Side-chain requirements for a nanobody against a PTS transporter EIIB subunit

A binder at this site had to meet several kinds of chemistry within a small area: flexible arginines, a histidine, small polar groups and a nonpolar methionine, spread over strands and loops. Covering nonpolar surface is generally favorable, but covering polar groups costs them their water unless new partners replace it. The target was the PTS transporter subunit EIIB from Bacillales, and the binder was a 120-residue nanobody. All structures and binding effects described here were computed, and none was measured.

Target sequence: KKGGTASSEQPKSTVNEYDDKAAYYLKGLGSKENIKDVTNCTTRLRLTVNDESKVQDSSYFTHNQMAHGLVKSGKSVQVVVGMSVSQVREAFEHLVYEEER

Starting nanobody: EVQLVESGGGLVQPGGSLRLSCAASGFTIRGYLMAWFRQAPGKEREFVAESLSPDSINYGASVVGRFTMSRDDSKNTVYLQMNSLRAEDTAVYYCAAAYIGDDEDGPVYWGQGTLVTVSS

The predicted pose of the binder on its target:
Amino acid sequence: KKGGTASSEQPKSTVNEYDDKAAYYLKGLGSKENIKDVTNCTTRLRLTVNDESKVQDSSYFTHNQMAHGLVKSGKSVQVVVGMSVSQVREAFEHLVYEEER
Amino acid sequence: EVQLVESGGGLVQPGGSLRLSCAASGFTIRGYLMAWFRQAPGKEREFVAESLSPDSINYGASVVGRFTMSRDDSKNTVYLQMNSLRAEDTAVYYCAAAYIGDDEDGPVYWGQGTLVTVSS
Repeated sequence: KKGGTASSEQPKSTVNEYDDKAAYYLKGLGSKENIKDVTNCTTRLRLTVNDESKVQDSSYFTHNQMAHGLVKSGKSVQVVVGMSVSQVREAFEHLVYEEER
Repeated sequence: EVQLVESGGGLVQPGGSLRLSCAASGFTIRGYLMAWFRQAPGKEREFVAESLSPDSINYGASVVGRFTMSRDDSKNTVYLQMNSLRAEDTAVYYCAAAYIGDDEDGPVYWGQGTLVTVSS
């Protein structure tokens, strides 16, 4: 397959909902610089953040049914995504760990 | 033994409707996140809908407005009403269950799937 990675801007993607959720969560978690670690379990994105004061309240995450909830204990944060969490984590890790330069 | 058994699949014309059922045994669905996924040939499994309670239901973007998920906890069964079916809805539809709020590393239970074919 040709390396079609040359596209400079996002076309309308068939996985927009996962990208949209990942971007929304990342903003609410204090942007990529605030993310120390990310993993997931069955329904939850599990994160460790550097500065817990940058993490928005549960209402931000449940707005427009973006997530089922948020659990926060110090620097440990869980976003209750639901059954699509694996696809959302993939999109999330792309935003956090991959450089587009 | 935990089982999820889907039924209701079949051949339907575009614009038609089907209703899928998923009967659970070996556990009570009350308190579980119940979900529908689908997988078309050569494609990745796609989220369709999920329900944590009768009042908490989320849909995938490709089906919102056309599909309706419901659950009857007293019958230990979930449903997927599929309306305005299109050729791209052709897939094997899977029922899934996962417990939320406790050990999130527990297994997802899956059914064997039921085939839906949308073709004229």

Numbering is sequential along each chain, without an antibody scheme. In the starting model, binder L33, A35 and F37 lay against target M83, and binder F47 against target S84. Binder E50 and I100 contacted the target's H68 and V80, respectively. Each design was made from the running best, initially this sequence, and compared with it.

The first design combined E50→V in CDR2 with A97→F in CDR3 and was predicted to be very harmful. Binder E50 had hydrogen-bonded to target H68 and the M83 backbone while resting on G82, whereas binder A97 only grazed M83. The variant could not be placed reliably on the target. Valine cannot make those bonds, and phenylalanine may have been too large, but the two effects were not separated.

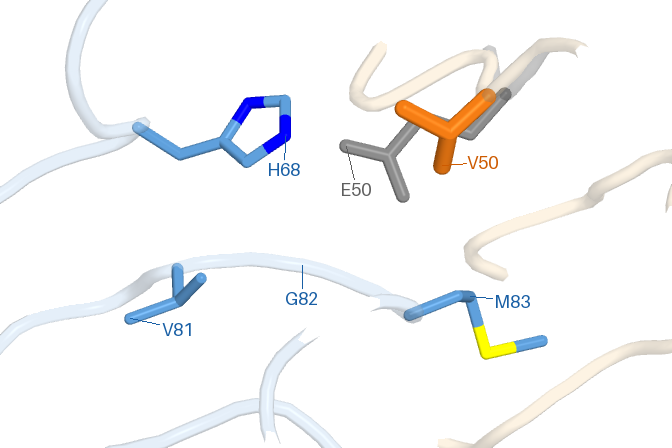
E50→V near target H68, G82 and M83, with the variant laid onto the earlier pose (old side chain gray, new one orange, target residues blue). In every panel, a dashed line is a polar contact in that particular model; some don't hold up in repeat predictions, and the text doesn't count them.

A98→D in CDR3 was also predicted to be strongly harmful. The alanine had sat at the edge of target M83, and with aspartate no dependable binding arrangement emerged. A carboxylate beside a nonpolar side chain probably gives up water with little compensation.

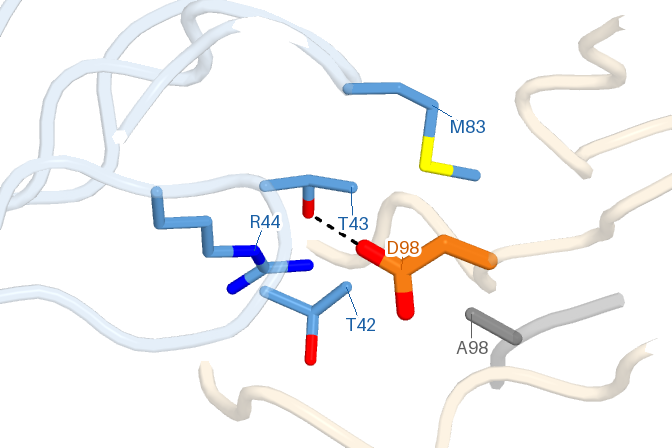
A98→D with target T42, T43, R44 and M83.

Together, the CDR3 substitutions G101→F and D105→R were predicted to be harmless, with no real gain. Glycine's faint contact with target R44 gave way to a phenylalanine without a steady partner. Position 105, previously just brushing target C41 and T42, now brought a positive charge near target R46. A new backbone hydrogen bond from binder I100 to target R44 may have offset that repulsion. The starting sequence was retained.

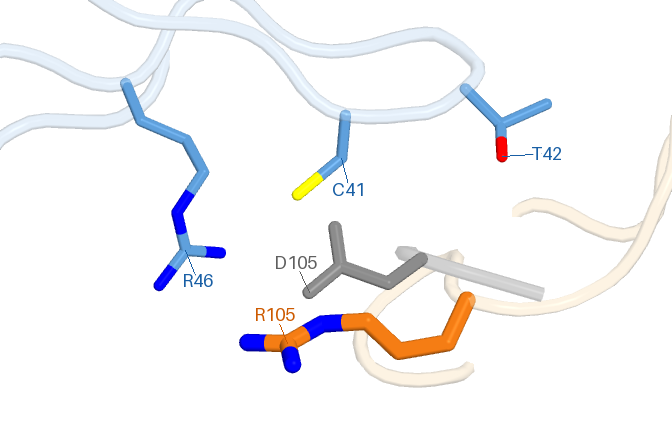
D105→R with target C41, T42 and R46.

For E50→Y alone, the prediction was severe harm. The glutamate's bonds to target H68 and the M83 backbone were replaced by no credible bound arrangement. Tyrosine can hydrogen-bond, but it is bulky, rigid and uncharged. Along with the valine-containing design, this suggested that the position needed glutamate's particular reach and acceptor atoms.

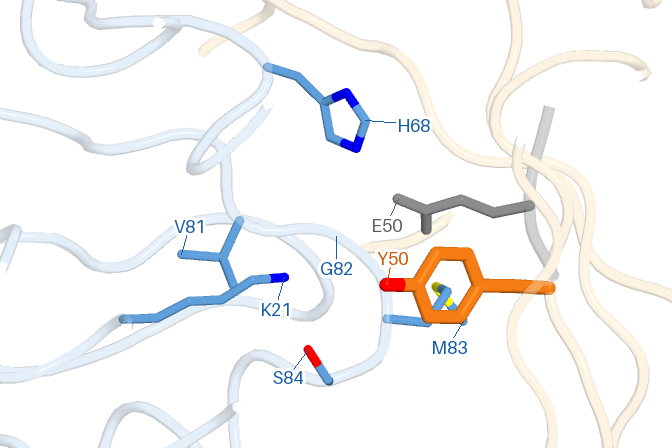
E50→Y with target K21, H68, G82, M83 and S84.

A98→V was predicted to be helpful and became the running best. Where alanine had scarcely reached target M83, valine packed against it, although binder L33 and A35 lost their own contact with that residue. The contrast with aspartate suggested that a modest nonpolar group suited this approach to the methionine.

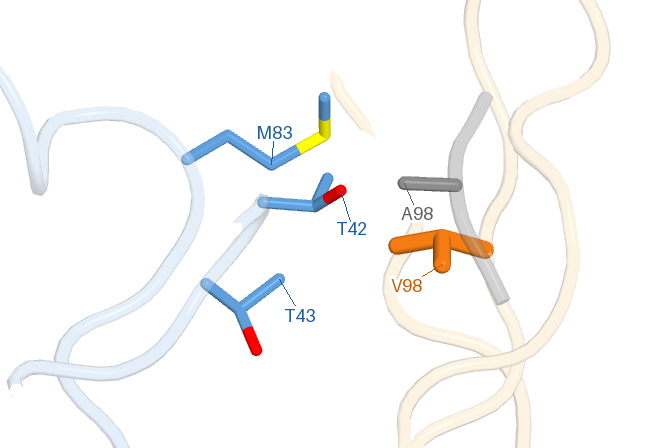
A98→V with target T42, T43 and M83.

In CDR1, L33→G was predicted to do great harm. In the running best, the leucine covered target H68 and G82, and without it the nanobody found no convincing position. Because target G82 has no side chain, close packing there probably depended on bulk supplied by the binder.

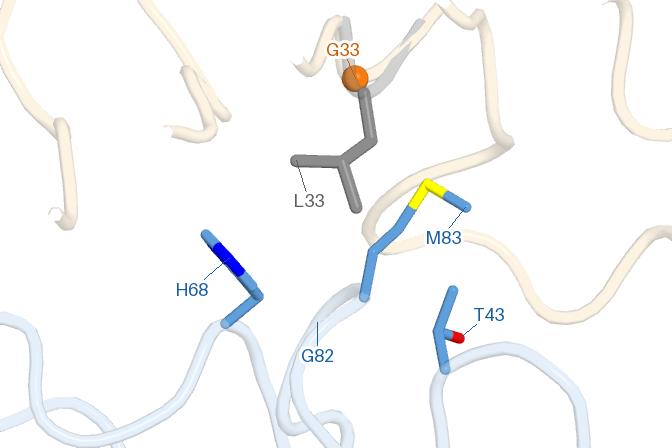
L33→G near target T43, H68, G82 and M83, with the variant laid onto the earlier pose.

G101→M was predicted to be neutral and was not kept. The glycine backbone had hydrogen-bonded to target R44, while methionine made no lasting contact. The binder D103 backbone switched from target R46 to R44, binder I100 reached target H68, and binder L33 replaced V98 and V108 on target M83. The loop appeared able to trade contacts at little cost.

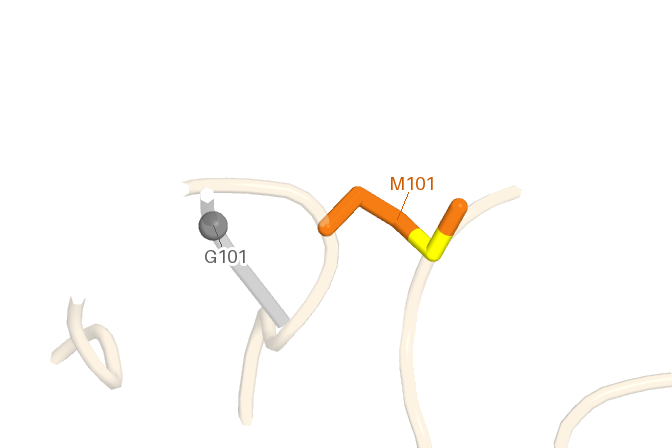
G101→M, with the old binder laid onto the new pose and no target residue close enough to be drawn.

L33→H was predicted to be highly harmful. Leucine's packing on target H68 and G82 was again exchanged for a complex too uncertain to interpret. Histidine supplies bulk, but as a flat, polar ring. The two substitutions at this position implied that nonpolar character or shape mattered as well as volume.

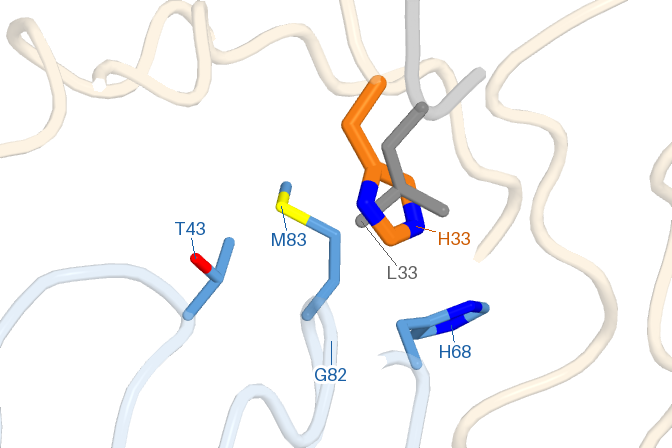
L33→H with target T43, H68, G82 and M83.

Lengthening a CDR3 acid by D103→E was predicted to be harmless but brought no advantage, so aspartate stayed. Both residues bonded to target R46 through their backbone, which an extra methylene need not disturb. At target M83, binder L33 and A35 regained contact and binder V108 lost it.

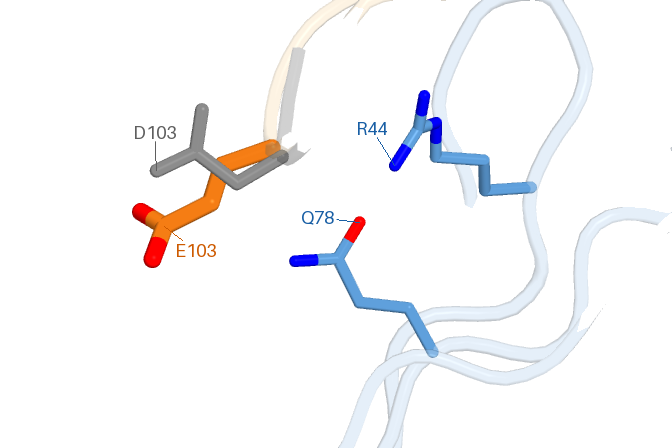
D103→E with target R44 and Q78.

The pairing of L52→F in CDR2 with G101→D was predicted to be harmful. Leucine had packed against target H68, which phenylalanine hardly reached, while position 101 kept its backbone bond to target R44. Binder L33 also replaced V98 on target M83. Poorer packing on the histidine was a plausible cause, though the aspartate could not be excluded.

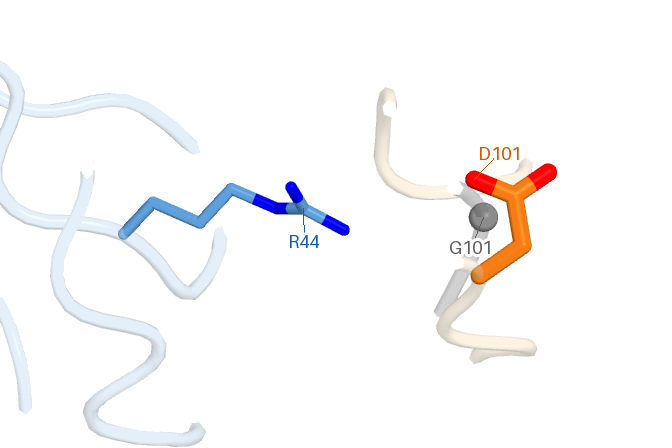
G101→D with target R44.

N58→H in CDR2 was predicted to be helpful and joined V98 in the running best. Asparagine had only skimmed target K21, Q65 and H68. Histidine hydrogen-bonded to K21, H68 and the Q65 backbone, and packed against Q65, A67 and H68. Its ring offers both polar nitrogens and a flat face, which probably allowed it to fill this polar corner while satisfying the groups it covered.

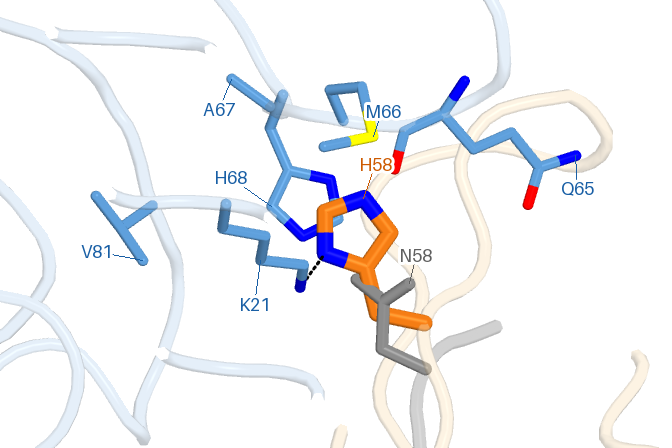
N58→H with target K21, Q65, M66, A67 and H68.

Little change was predicted for I100→Y in CDR3, which was not adopted. Isoleucine had by then been resting on target T43, whereas tyrosine only brushed R44. Binder V98 gained packing on target T42, but binder L33 lost target H68 and G82, and binder H58 lost its bond to target K21. The contacts did not explain why these losses were tolerated.

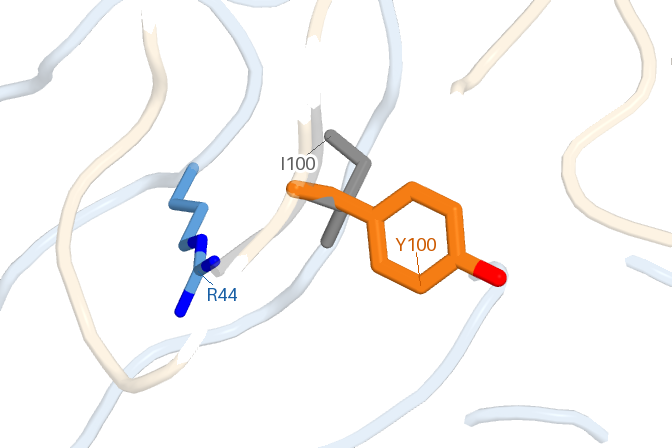
I100→Y near target R44, with the old binder laid onto the new pose.

D102→G with E104→F, both in CDR3, was predicted to be harmless, and the running best stood. Position 102 kept its backbone bond to target R44, while position 104 exchanged such a bond for packing on target R46. Binder I100 took over from G101 in bonding to R44, and binder D105 gained a bond to the target T42 backbone. Removing both acids had little effect, consistent with their having bound through the main chain.

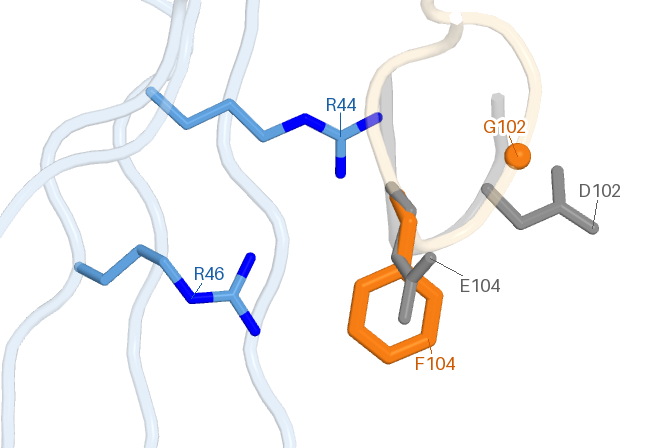
E104→F and D102→G with target R44 and R46.

Harm was predicted when L52→I accompanied V98→T. Isoleucine still packed on target H68, and threonine kept valine's contact with target M83 while adding T42. Binder A35 also reached M83, and binder D103 formed a salt bridge with target R46. These contacts did not account for the decline. A hydroxyl beside the methionine or altered branching at position 52 might have been responsible, but neither was tested alone.

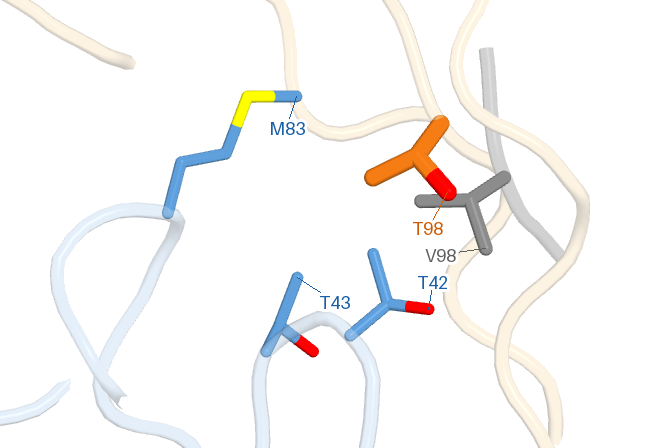
V98→T with target T42, T43 and M83.

P54→D in CDR2 together with D102→P was predicted to be helpful, and both entered the running best. Position 54 had no steady target contact before or after. Proline lost the backbone bond from position 102 to target R44 and lay only loosely near R44 and V71, while binder D105 gained a bond to the target T42 backbone. That bond had appeared earlier without a net benefit. Proline may have stiffened CDR3 in a useful shape, but neither substitution could be credited individually.

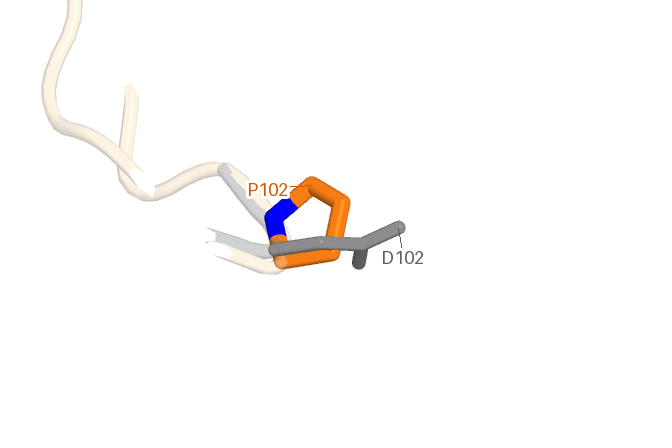
D102→P, with no target residue close enough to be drawn.

S56→L in CDR2 was predicted to be very harmful. Serine had hydrogen-bonded to target H68, whereas leucine packed on Q65. Binder L33 and E50 lost packing on H68, and the binder I57 backbone lost its bond to Q65. New packing by binder F47 on target M83 and S84, and by binder V98 on M83, did not compensate. The small hydroxyl side chain apparently helped seat CDR2 around the histidine.

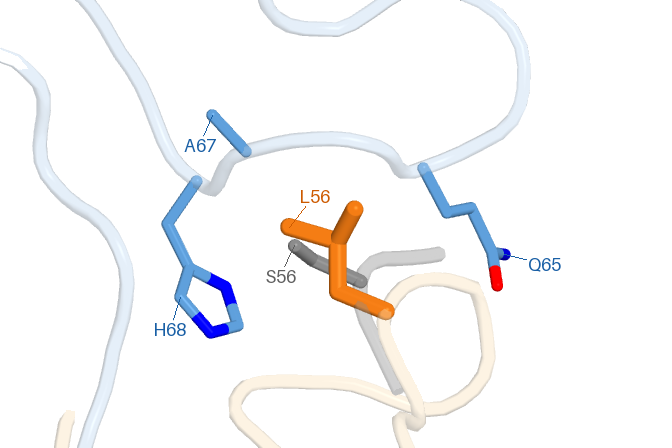
S56→L with target Q65, A67 and H68.

The best design overall carried P54→D, N58→H, A98→V and D102→P. It was predicted to bind far better than the start, although its modelled interface was only moderately certain.

Final nanobody: EVQLVESGGGLVQPGGSLRLSCAASGFTIRGYLMAWFRQAPGKEREFVAESLSDDSIHYGASVVGRFTMSRDDSKNTVYLQMNSLRAEDTAVYYCAAVYIGPDEDGPVYWGQGTLVTVSS

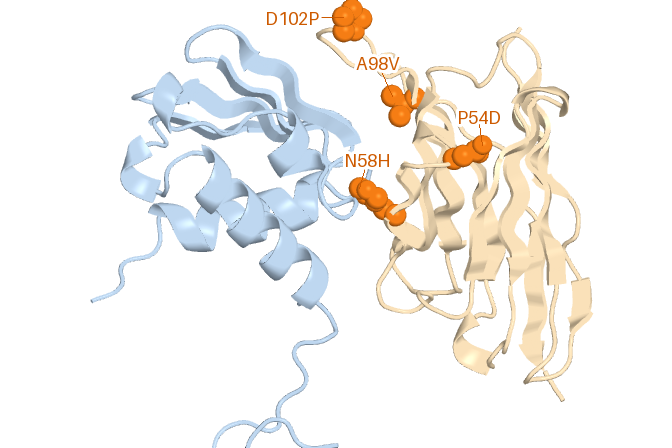
The whole final complex, with the target in pale blue, the binder in pale orange and side chains that differ from the start as orange spheres.

The predictions favored a binder that closely surrounded target H68 and the neighboring G82 and M83. Binder position 50 called for glutamate, bonding to H68 and the M83 backbone, and position 56 for a small polar side chain such as serine. Histidine at binder position 58 extended this network to target K21 and Q65. Leucine at binder position 33 supplied nonpolar cover, and leucine remained the safest choice at 52, although it was changed only in paired substitutions. Binder F37 and W110 lay on target M83 in the final model. Valine was favored at binder position 98, even though its contact with M83 varied between models and was not evident in the final one.

Target R44 and R46 were held largely by the CDR3 backbone, with binder D105 adding a salt bridge to R44 and bonds to target T42 and T43. This stretch tolerated varied side chains, but added bulk brought no predicted gain, and proline at 102 was supported only in combination with aspartate at 54. The changes to avoid were a negative charge at binder position 98, loss of nonpolar bulk at 33, and replacement of the hydrogen-bonding side chains at 50 and 56 with hydrophobic or aromatic ones.